A binder for this site on hypoxanthine phosphoribosyltransferase, from unclassified Planctomycetota, had to cover a chemically mixed surface. Nonpolar side chains from strands and loops lay beside charged groups and exposed backbone, so shape, charge and hydrogen bonding all had to be accommodated together. The structures and binding outcomes described here were all computed, and none was measured.

Target sequence: MEVPIRTIISAEEIQRRVQELGEKITQDYQGCELDVVGVLKGCMMFMSDLTRHIDLPMTCDFLRVSSYGNGQVSSGVVRFDFDVTQPITGKHVLLIEDIIDTGLTMKYLLDNLKARRPASLRVCSLLHKPSNTREEFPIDYLGFTIPNVFVLGYGMDYEGRFRNLPFIGVLETEKTDSSLES

Starting minibinder, 72 residues: SKSDDEIKAILDKLIEKFKKDSDNPDALNYIIFLRIMIEYIDQGKKWDGILKYFAKLPKKFADIVKAFVAAN

The predicted pose of the binder on its target:
């Protein structure tokens, strides 16, 4: 059964913004070699497109984190399912995320990586939900701001599915009498 | 007061206006917000509640939308 999906960011809009971000990163890091680190699994589509717009010497690496014990990030402490494959000490690290919501997971990750003494550490996120922010830190490169809405596509999943959609969308739901007032 | 269909039609006009606003660096993100507003209307959310919700985000956006809907 096909699930109806409303597009909120088209494939063309994503690619235009990704090109803009890659050009800005290229400009900002002139003369540097970049270590681009993707936070799996949601980053996969974004990072693949973004890095092809960064005209600098670079390496690509990955890590994956999950919450301890209950499937949710508890007070911002996370488990590394696996870590980067190469040391980051002394490198210019650009961390790639699909979406920053509360910032709890990302803040923990940034603190951990900073302790490894990279030459620099910056954050690139495709999406940000500022209404849910619990931990504040600079997002150095941001694709789009969205309200607190569940999204899927372009690497982001619902129950393991829809990552392969070339756009970002929301599942359409039946109309209700509910309101946003609370 | 305007019906849900009337409001959605006005939001579609504003989307088209922002698509043509090449000098506005915020235009694309405003288009995204307008599409989400239309989705919320289709979910049965009330227009006044939708406006209040988006006023918590960039306040300028909600003011632009409110003025545009009132003028149309």
């Amino acid at each position: 059964m096909e699930v109806p999906i409303r597009t909120i960011i088209s494939a063309e809009e994503i690619q235009r913004r990704v090109q803009e971000l890659g050009e800005k990163i290229t400009q900002d890091y002139q003369g540097c070699e970049l270590d681009v680190v993707g936070v799996l699994k949601g980053c996969m589509m974004f990072m693949s497109d973004l890095t092809r717009h960064i005209d600098l010497p670079m390496t690509c690496d990955f890590l994956r984190v999950s919450s301890y014990g209950n499937g949710q990030v508890s007070s911002g402490v996370v488990r590394f399912d696996f870590d980067v494959t190469q040391p980051i000490t002394g490198k210019h690290v650009l961390l790639i995320e699909d979406i920053i919501d509360t910032g709890l997971t990302m803040k923990y990750l940034l603190d951990n990586l900073k302790a490894r003494r990279p030459a620099s550490l910056r954050v690139c996120s495709l999406l940000h939900k500022p209404s849910n922010t619990r931990e504040e830190f600079p997002i150095d490169y941001l694709g789009f701001t969205i309200p607190n809405v569940f999204v899927l596509g372009y690497g982001m999943d619902y129950e393991g599915r829809f990552r392969n959609l070339p756009f970002i969308g929301v599942l359409e739901t039946e109309k209700t009498d509910s309101s946003l007032e609370s | 007061s305007k019906s849900d269909d009337e409001i959605k039609a006005i939001l579609d006009k504003l989307i088209e206006k922002f698509k043509k606003d090449s000098d506005n660096p915020d235009a694309l993100n405003y288009i995204i917000f307008l599409r989400i507003m239309i989705e919320y209307i289709d979910q049965g959310k009330k227009w006044d509640g939708i406006l209040k919700y988006f006023a918590k985000l960039p306040k300028k956006f909600a003011d632009i939308v409110k003025a545009f809907v009132a003028a149309n």

In the starting model, the binder's second helix supplied most of the interface, meeting target R6, I8, I9, E13 and the loop from F144 to P147. The third helix and the loop after it also approached target P147. Each candidate carried one edit to the binder and was compared with the best design so far.

## Candidate 1: I32→A

With I32→A in the second helix, the binder was predicted to bind much better. The isoleucine had rested against target I9 and F144, whereas alanine touched only I9. Contacts appeared elsewhere, however: binder L28 reached target R16 and R17, and binder I36 reached target I146. Removing a branched side chain may have let the whole helix settle closer. The edit was carried forward.

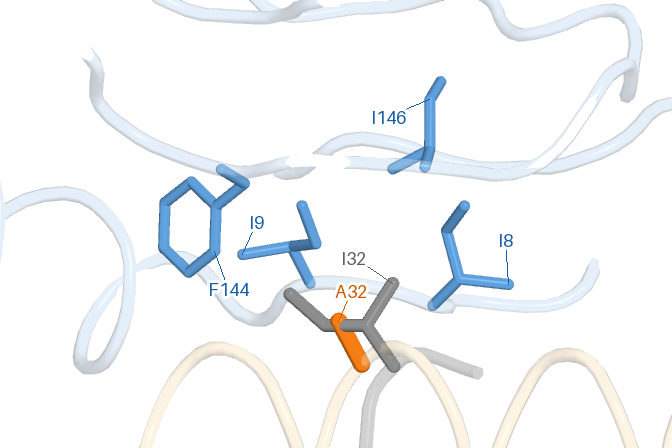
I32→A near target I8, I9, F144 and I146, with the old side chain in gray, the new one in orange and target residues in blue. Dashes in these pictures mark polar contacts in a single prediction; the text follows the consensus of the predictions, so the two can differ.

## Candidate 2: S1→Q

S1→Q, at the binder's N terminus, was predicted to be harmless but no help. Neither serine nor glutamine made lasting contact with the target, which fitted the unchanged outcome. Serine was kept.

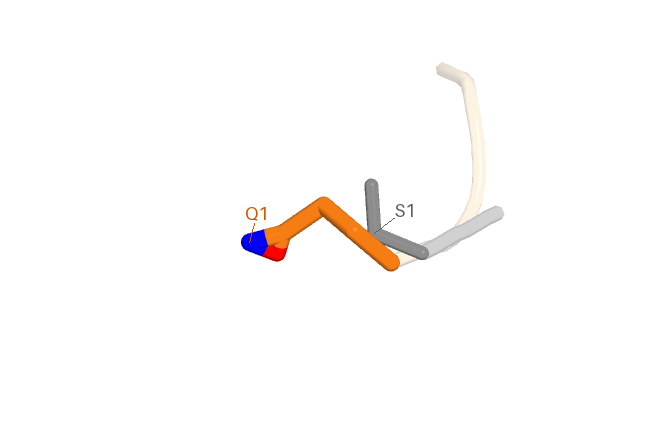
S1→Q, with no target residue near enough to be drawn.

## Candidate 3: S22→P

The loop edit S22→P ranked about level with the best design so far. Proline restricts the backbone, but this position stayed clear of the target with either residue, and any stiffening brought no predicted benefit. The edit was not retained.

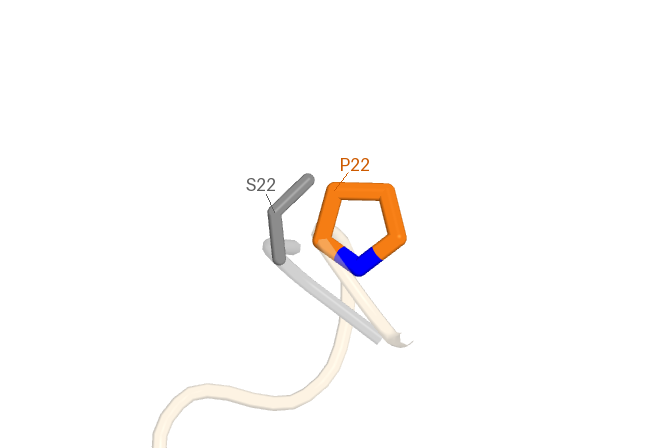
S22→P, with no target residue within drawing range.

## Candidate 4: I31→R

I31→R in the second helix was predicted to be severely damaging. The isoleucine had only grazed target E13, and although arginine could in principle pair with that glutamate, the candidate could not be placed reliably on the target. So slight a contact did not explain the loss; the isoleucine may have mattered for the binder's own fold. I31 stayed.

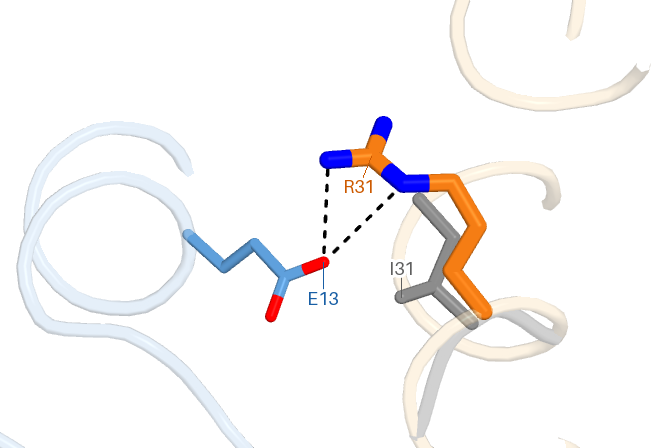
I31→R beside target E13.

## Candidate 5: L57→H

Replacing the leucine just after the third helix, L57→H, was expected to reduce affinity sharply. Leucine had lain against target P130 and P147, whose nonpolar rings suit an aliphatic partner. No dependable binding mode emerged with histidine, perhaps because its polar, rigid ring fitted that surface poorly. The edit was discarded.

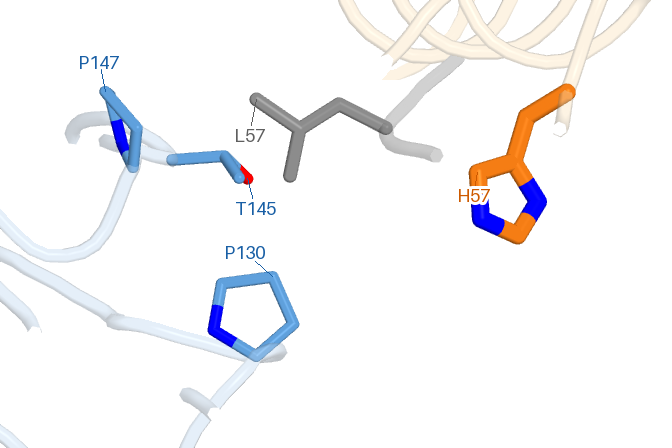
L57→H laid onto the earlier design's pose, with target P130, T145 and P147.

## Candidate 6: F54→L

F54→L in the third helix ranked far lower. The phenylalanine had contacted target P147, and aromatic faces commonly pair well with proline rings. With leucine, the binder's position on the target became uncertain, suggesting that hydrophobic character alone could not replace the ring's size or shape. Phenylalanine was retained.

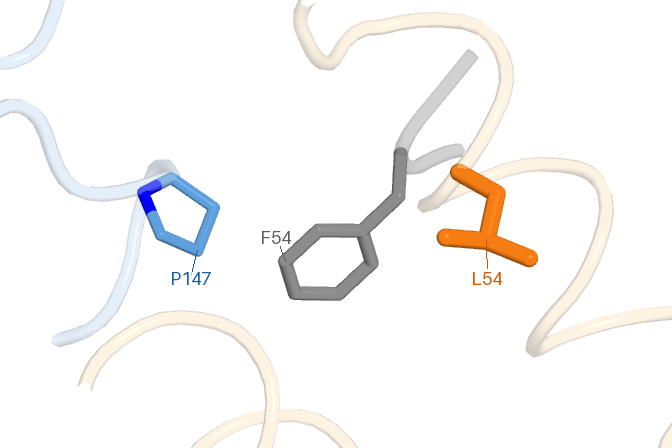
F54→L superimposed on the earlier design's pose, next to target P147.

## Candidate 7: F33→N

F33→N in the second helix was predicted to be advantageous. Phenylalanine had pressed against target T145 and P147; asparagine gave up that packing and formed a hydrogen bond to the T145 backbone. Binder L57 also gained contact with target I146. The benefit could have come from the new bond, from removal of a bulky ring, or from both. The edit joined I32→A in the best design so far.

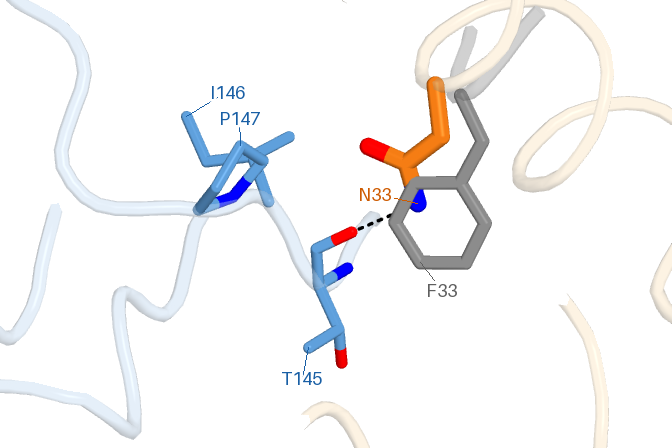
F33→N alongside target T145, I146 and P147.

## Candidate 8: E39→Y

Farther along the same helix, E39→Y was expected to enhance affinity. The glutamate had formed a salt bridge with target R6 and touched V170, but it also sat near the like-charged target E172. Tyrosine kept contact with R6 and V170 and added a hydrogen bond to the backbone of target L171. Binder D42, already paired with R6 by charge, now packed against it too. Relief of the repulsion and the new bond plausibly outweighed the lost salt bridge. This edit was carried forward as well.

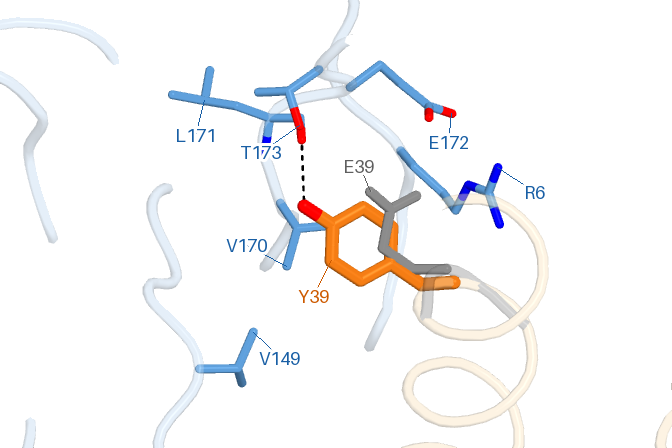
E39→Y among target R6, V149, V170, L171, E172 and T173.

## Candidate 9: F54→L

F54→L was tried again, now alongside N33 and Y39, and was predicted to bind worse, though by a smaller margin than before. Leucine failed to maintain the phenylalanine's contact with target P147. Binder Y53 also lost its hydrogen bond to the target N148 backbone, while binder L57 and P58 parted from target P147 and T145, respectively. The ring therefore appeared to help hold this whole segment against the target, and it was kept.

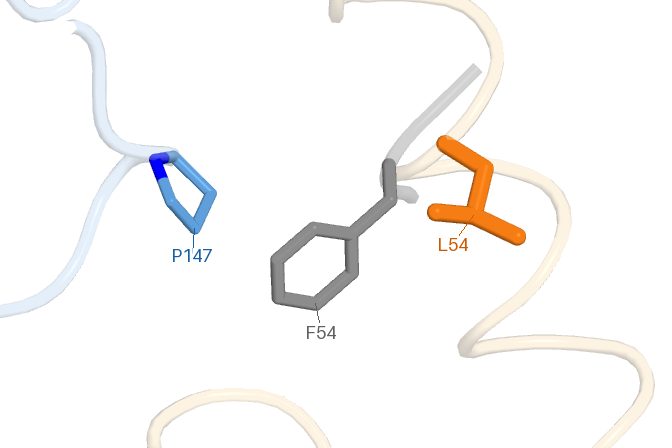
F54→L beside target P147.

## Candidate 10: Q43→R

Q43→R, in the second helix, was predicted to be tolerated, without a gain. Glutamine had hydrogen-bonded to target T173, including its backbone, whereas arginine bonded to the backbone of target K175. One polar attachment apparently substituted for another, and Q43 remained.

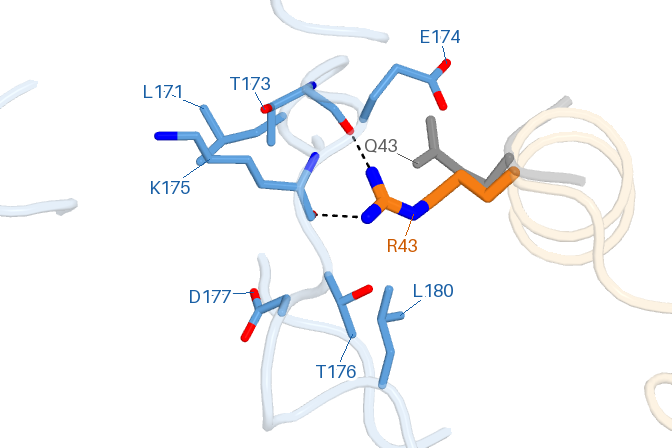
Q43→R near target L171, T173, E174, K175, T176, D177 and L180.

## Candidate 11: N29→Q

Lengthening an amide in the second helix with N29→Q left the ranking essentially unchanged. Both residues touched target F144 and T145 and hydrogen-bonded to the T145 backbone. Elsewhere, binder Y40, K56 and L57 gained contacts with target P147, P130 and T145, respectively. Binder Y53 lost its contact with target P147 and its bond to the N148 backbone, and binder P58 left target T145. These shifts seemed to cancel, and the edit was not adopted.

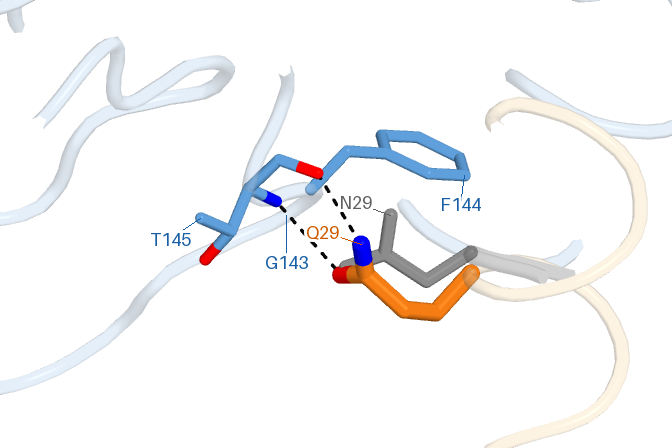
N29→Q with target G143, F144 and T145.

## Candidate 12: L28→M

L28→M, early in the second helix, was predicted to bind about as well as the best design so far. Methionine preserved leucine's contacts with target E13, R16 and R17 but not with F144. Either nonpolar side chain could presumably cover the carbon-rich stems of these charged residues. Leucine was kept.

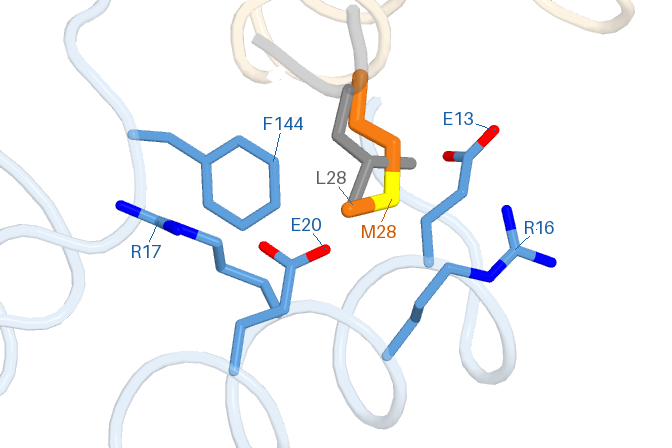
L28→M facing target E13, R16, R17, E20 and F144.

## Candidate 13: R35→Y

In the middle of the second helix, R35→Y was predicted to be very harmful. Arginine had lain along target I8, hydrogen-bonded to its backbone and formed a salt bridge with target E13. The tyrosine candidate had no well-defined placement on the target. A neutral ring could not supply the charge pairing and probably could not reproduce the bonding geometry, so R35 stayed.

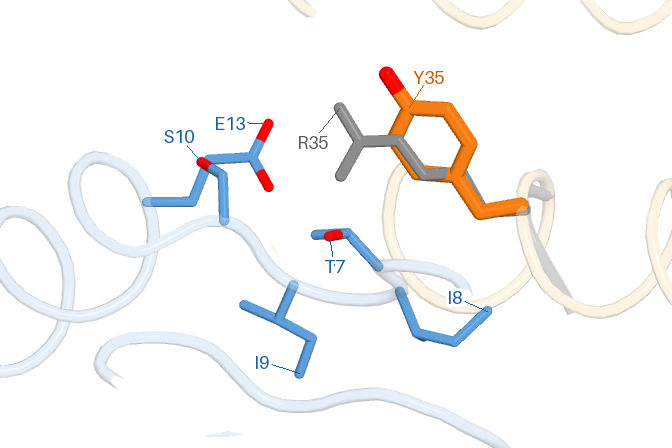
R35→Y laid onto the earlier design's pose, with target T7, I8, I9, S10 and E13.

## Candidate 14: I36→W

The neighboring edit I36→W ranked far lower. Isoleucine had occupied a nonpolar patch formed by target I8, I146, P147 and V149. Tryptophan touched all of these plus V151 and V170, while binder A32 and Y40 gained contacts with target F144 and P147, respectively. However, binder Y39 lost its bond to the target L171 backbone, binder N29 lost packing with target T145, and binder L57 left target P147. The large ring probably displaced its neighbors at a cost that the extra contact did not repay. The edit was dropped.

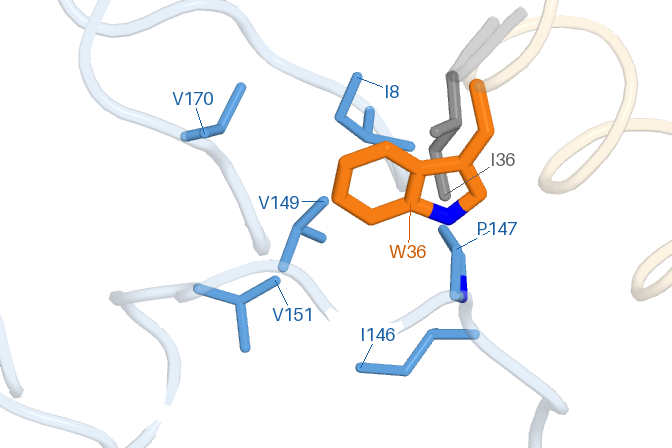
I36→W against target I8, I146, P147, V149, V151 and V170.

## Candidate 15: R35→I

R35→I was expected to reduce affinity greatly. Isoleucine offered a nonpolar partner for target I8, but its side chain could replace neither arginine's hydrogen bond to that backbone nor the salt bridge with target E13. As with tyrosine, the modelled complex was unreliable, suggesting that this position depended on arginine's polar interactions. Arginine was again retained.

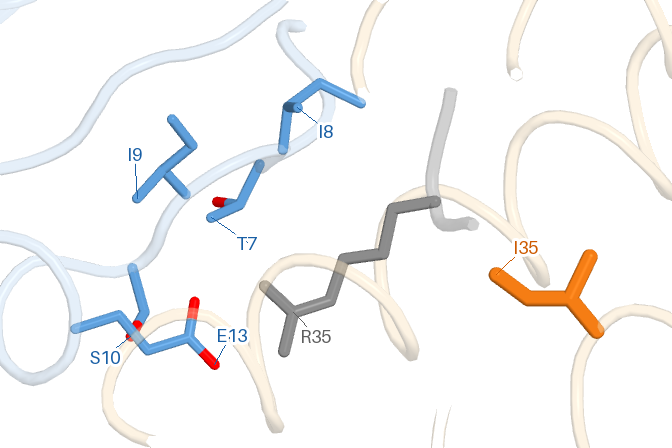
R35→I superimposed on the earlier design's pose, near target T7, I8, I9, S10 and E13.

## Candidate 16: N33→M

N33→M was predicted to be neutral. Methionine exchanged asparagine's hydrogen bond to the target T145 backbone for packing against the same residue. That bond was thus apparently dispensable, and the earlier gain at this position may have owed more to removing phenylalanine's rigid bulk. Asparagine was kept.

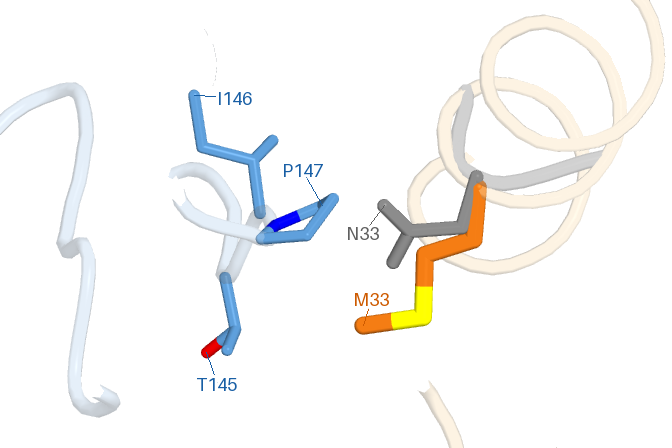
N33→M next to target T145, I146 and P147.

## The resulting design

The best design overall combined I32→A, F33→N and E39→Y. It was predicted to bind much better than the starting design, and its interface was modelled with confidence.

Final sequence: SKSDDEIKAILDKLIEKFKKDSDNPDALNYIANLRIMIYYIDQGKKWDGILKYFAKLPKKFADIVKAFVAAN

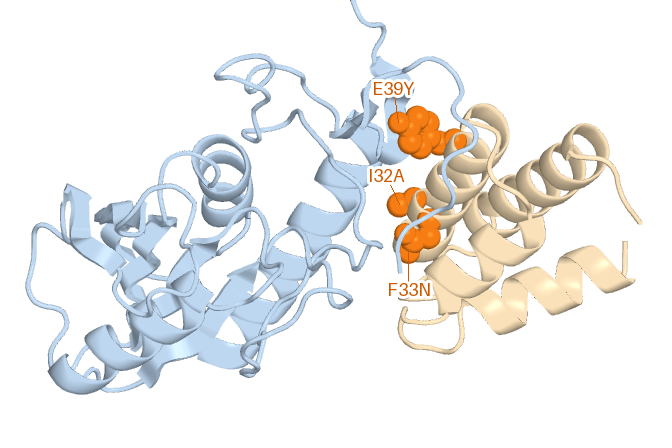
The whole final complex, with the target in pale blue, the binder in pale orange and side chains that differ from the start as orange spheres.

## What the predictions favored

The predictions favored a second helix without excess bulk on its binding face. That meant a small residue at binder position 32, opposite target I9, and asparagine or methionine rather than phenylalanine at 33, beside target T145. At 36, isoleucine suited the nonpolar patch around target I8 and I146, whereas tryptophan appeared too large. Arginine at 35 supplied a positive charge for target E13 and a donor for the I8 backbone. Tyrosine at 39 reached the target L171 backbone while avoiding a negative charge near E172.

Around target P147, the models preferred an aromatic ring at binder position 54 and leucine at 57. There was more latitude at binder positions 28 (leucine or methionine), 29 (either amide) and 43 (glutamine or arginine), and the edits away from the interface made no apparent difference. The changes to avoid, on these predictions, were arginine at 31, tyrosine or isoleucine at 35, tryptophan at 36, leucine at 54 and histidine at 57.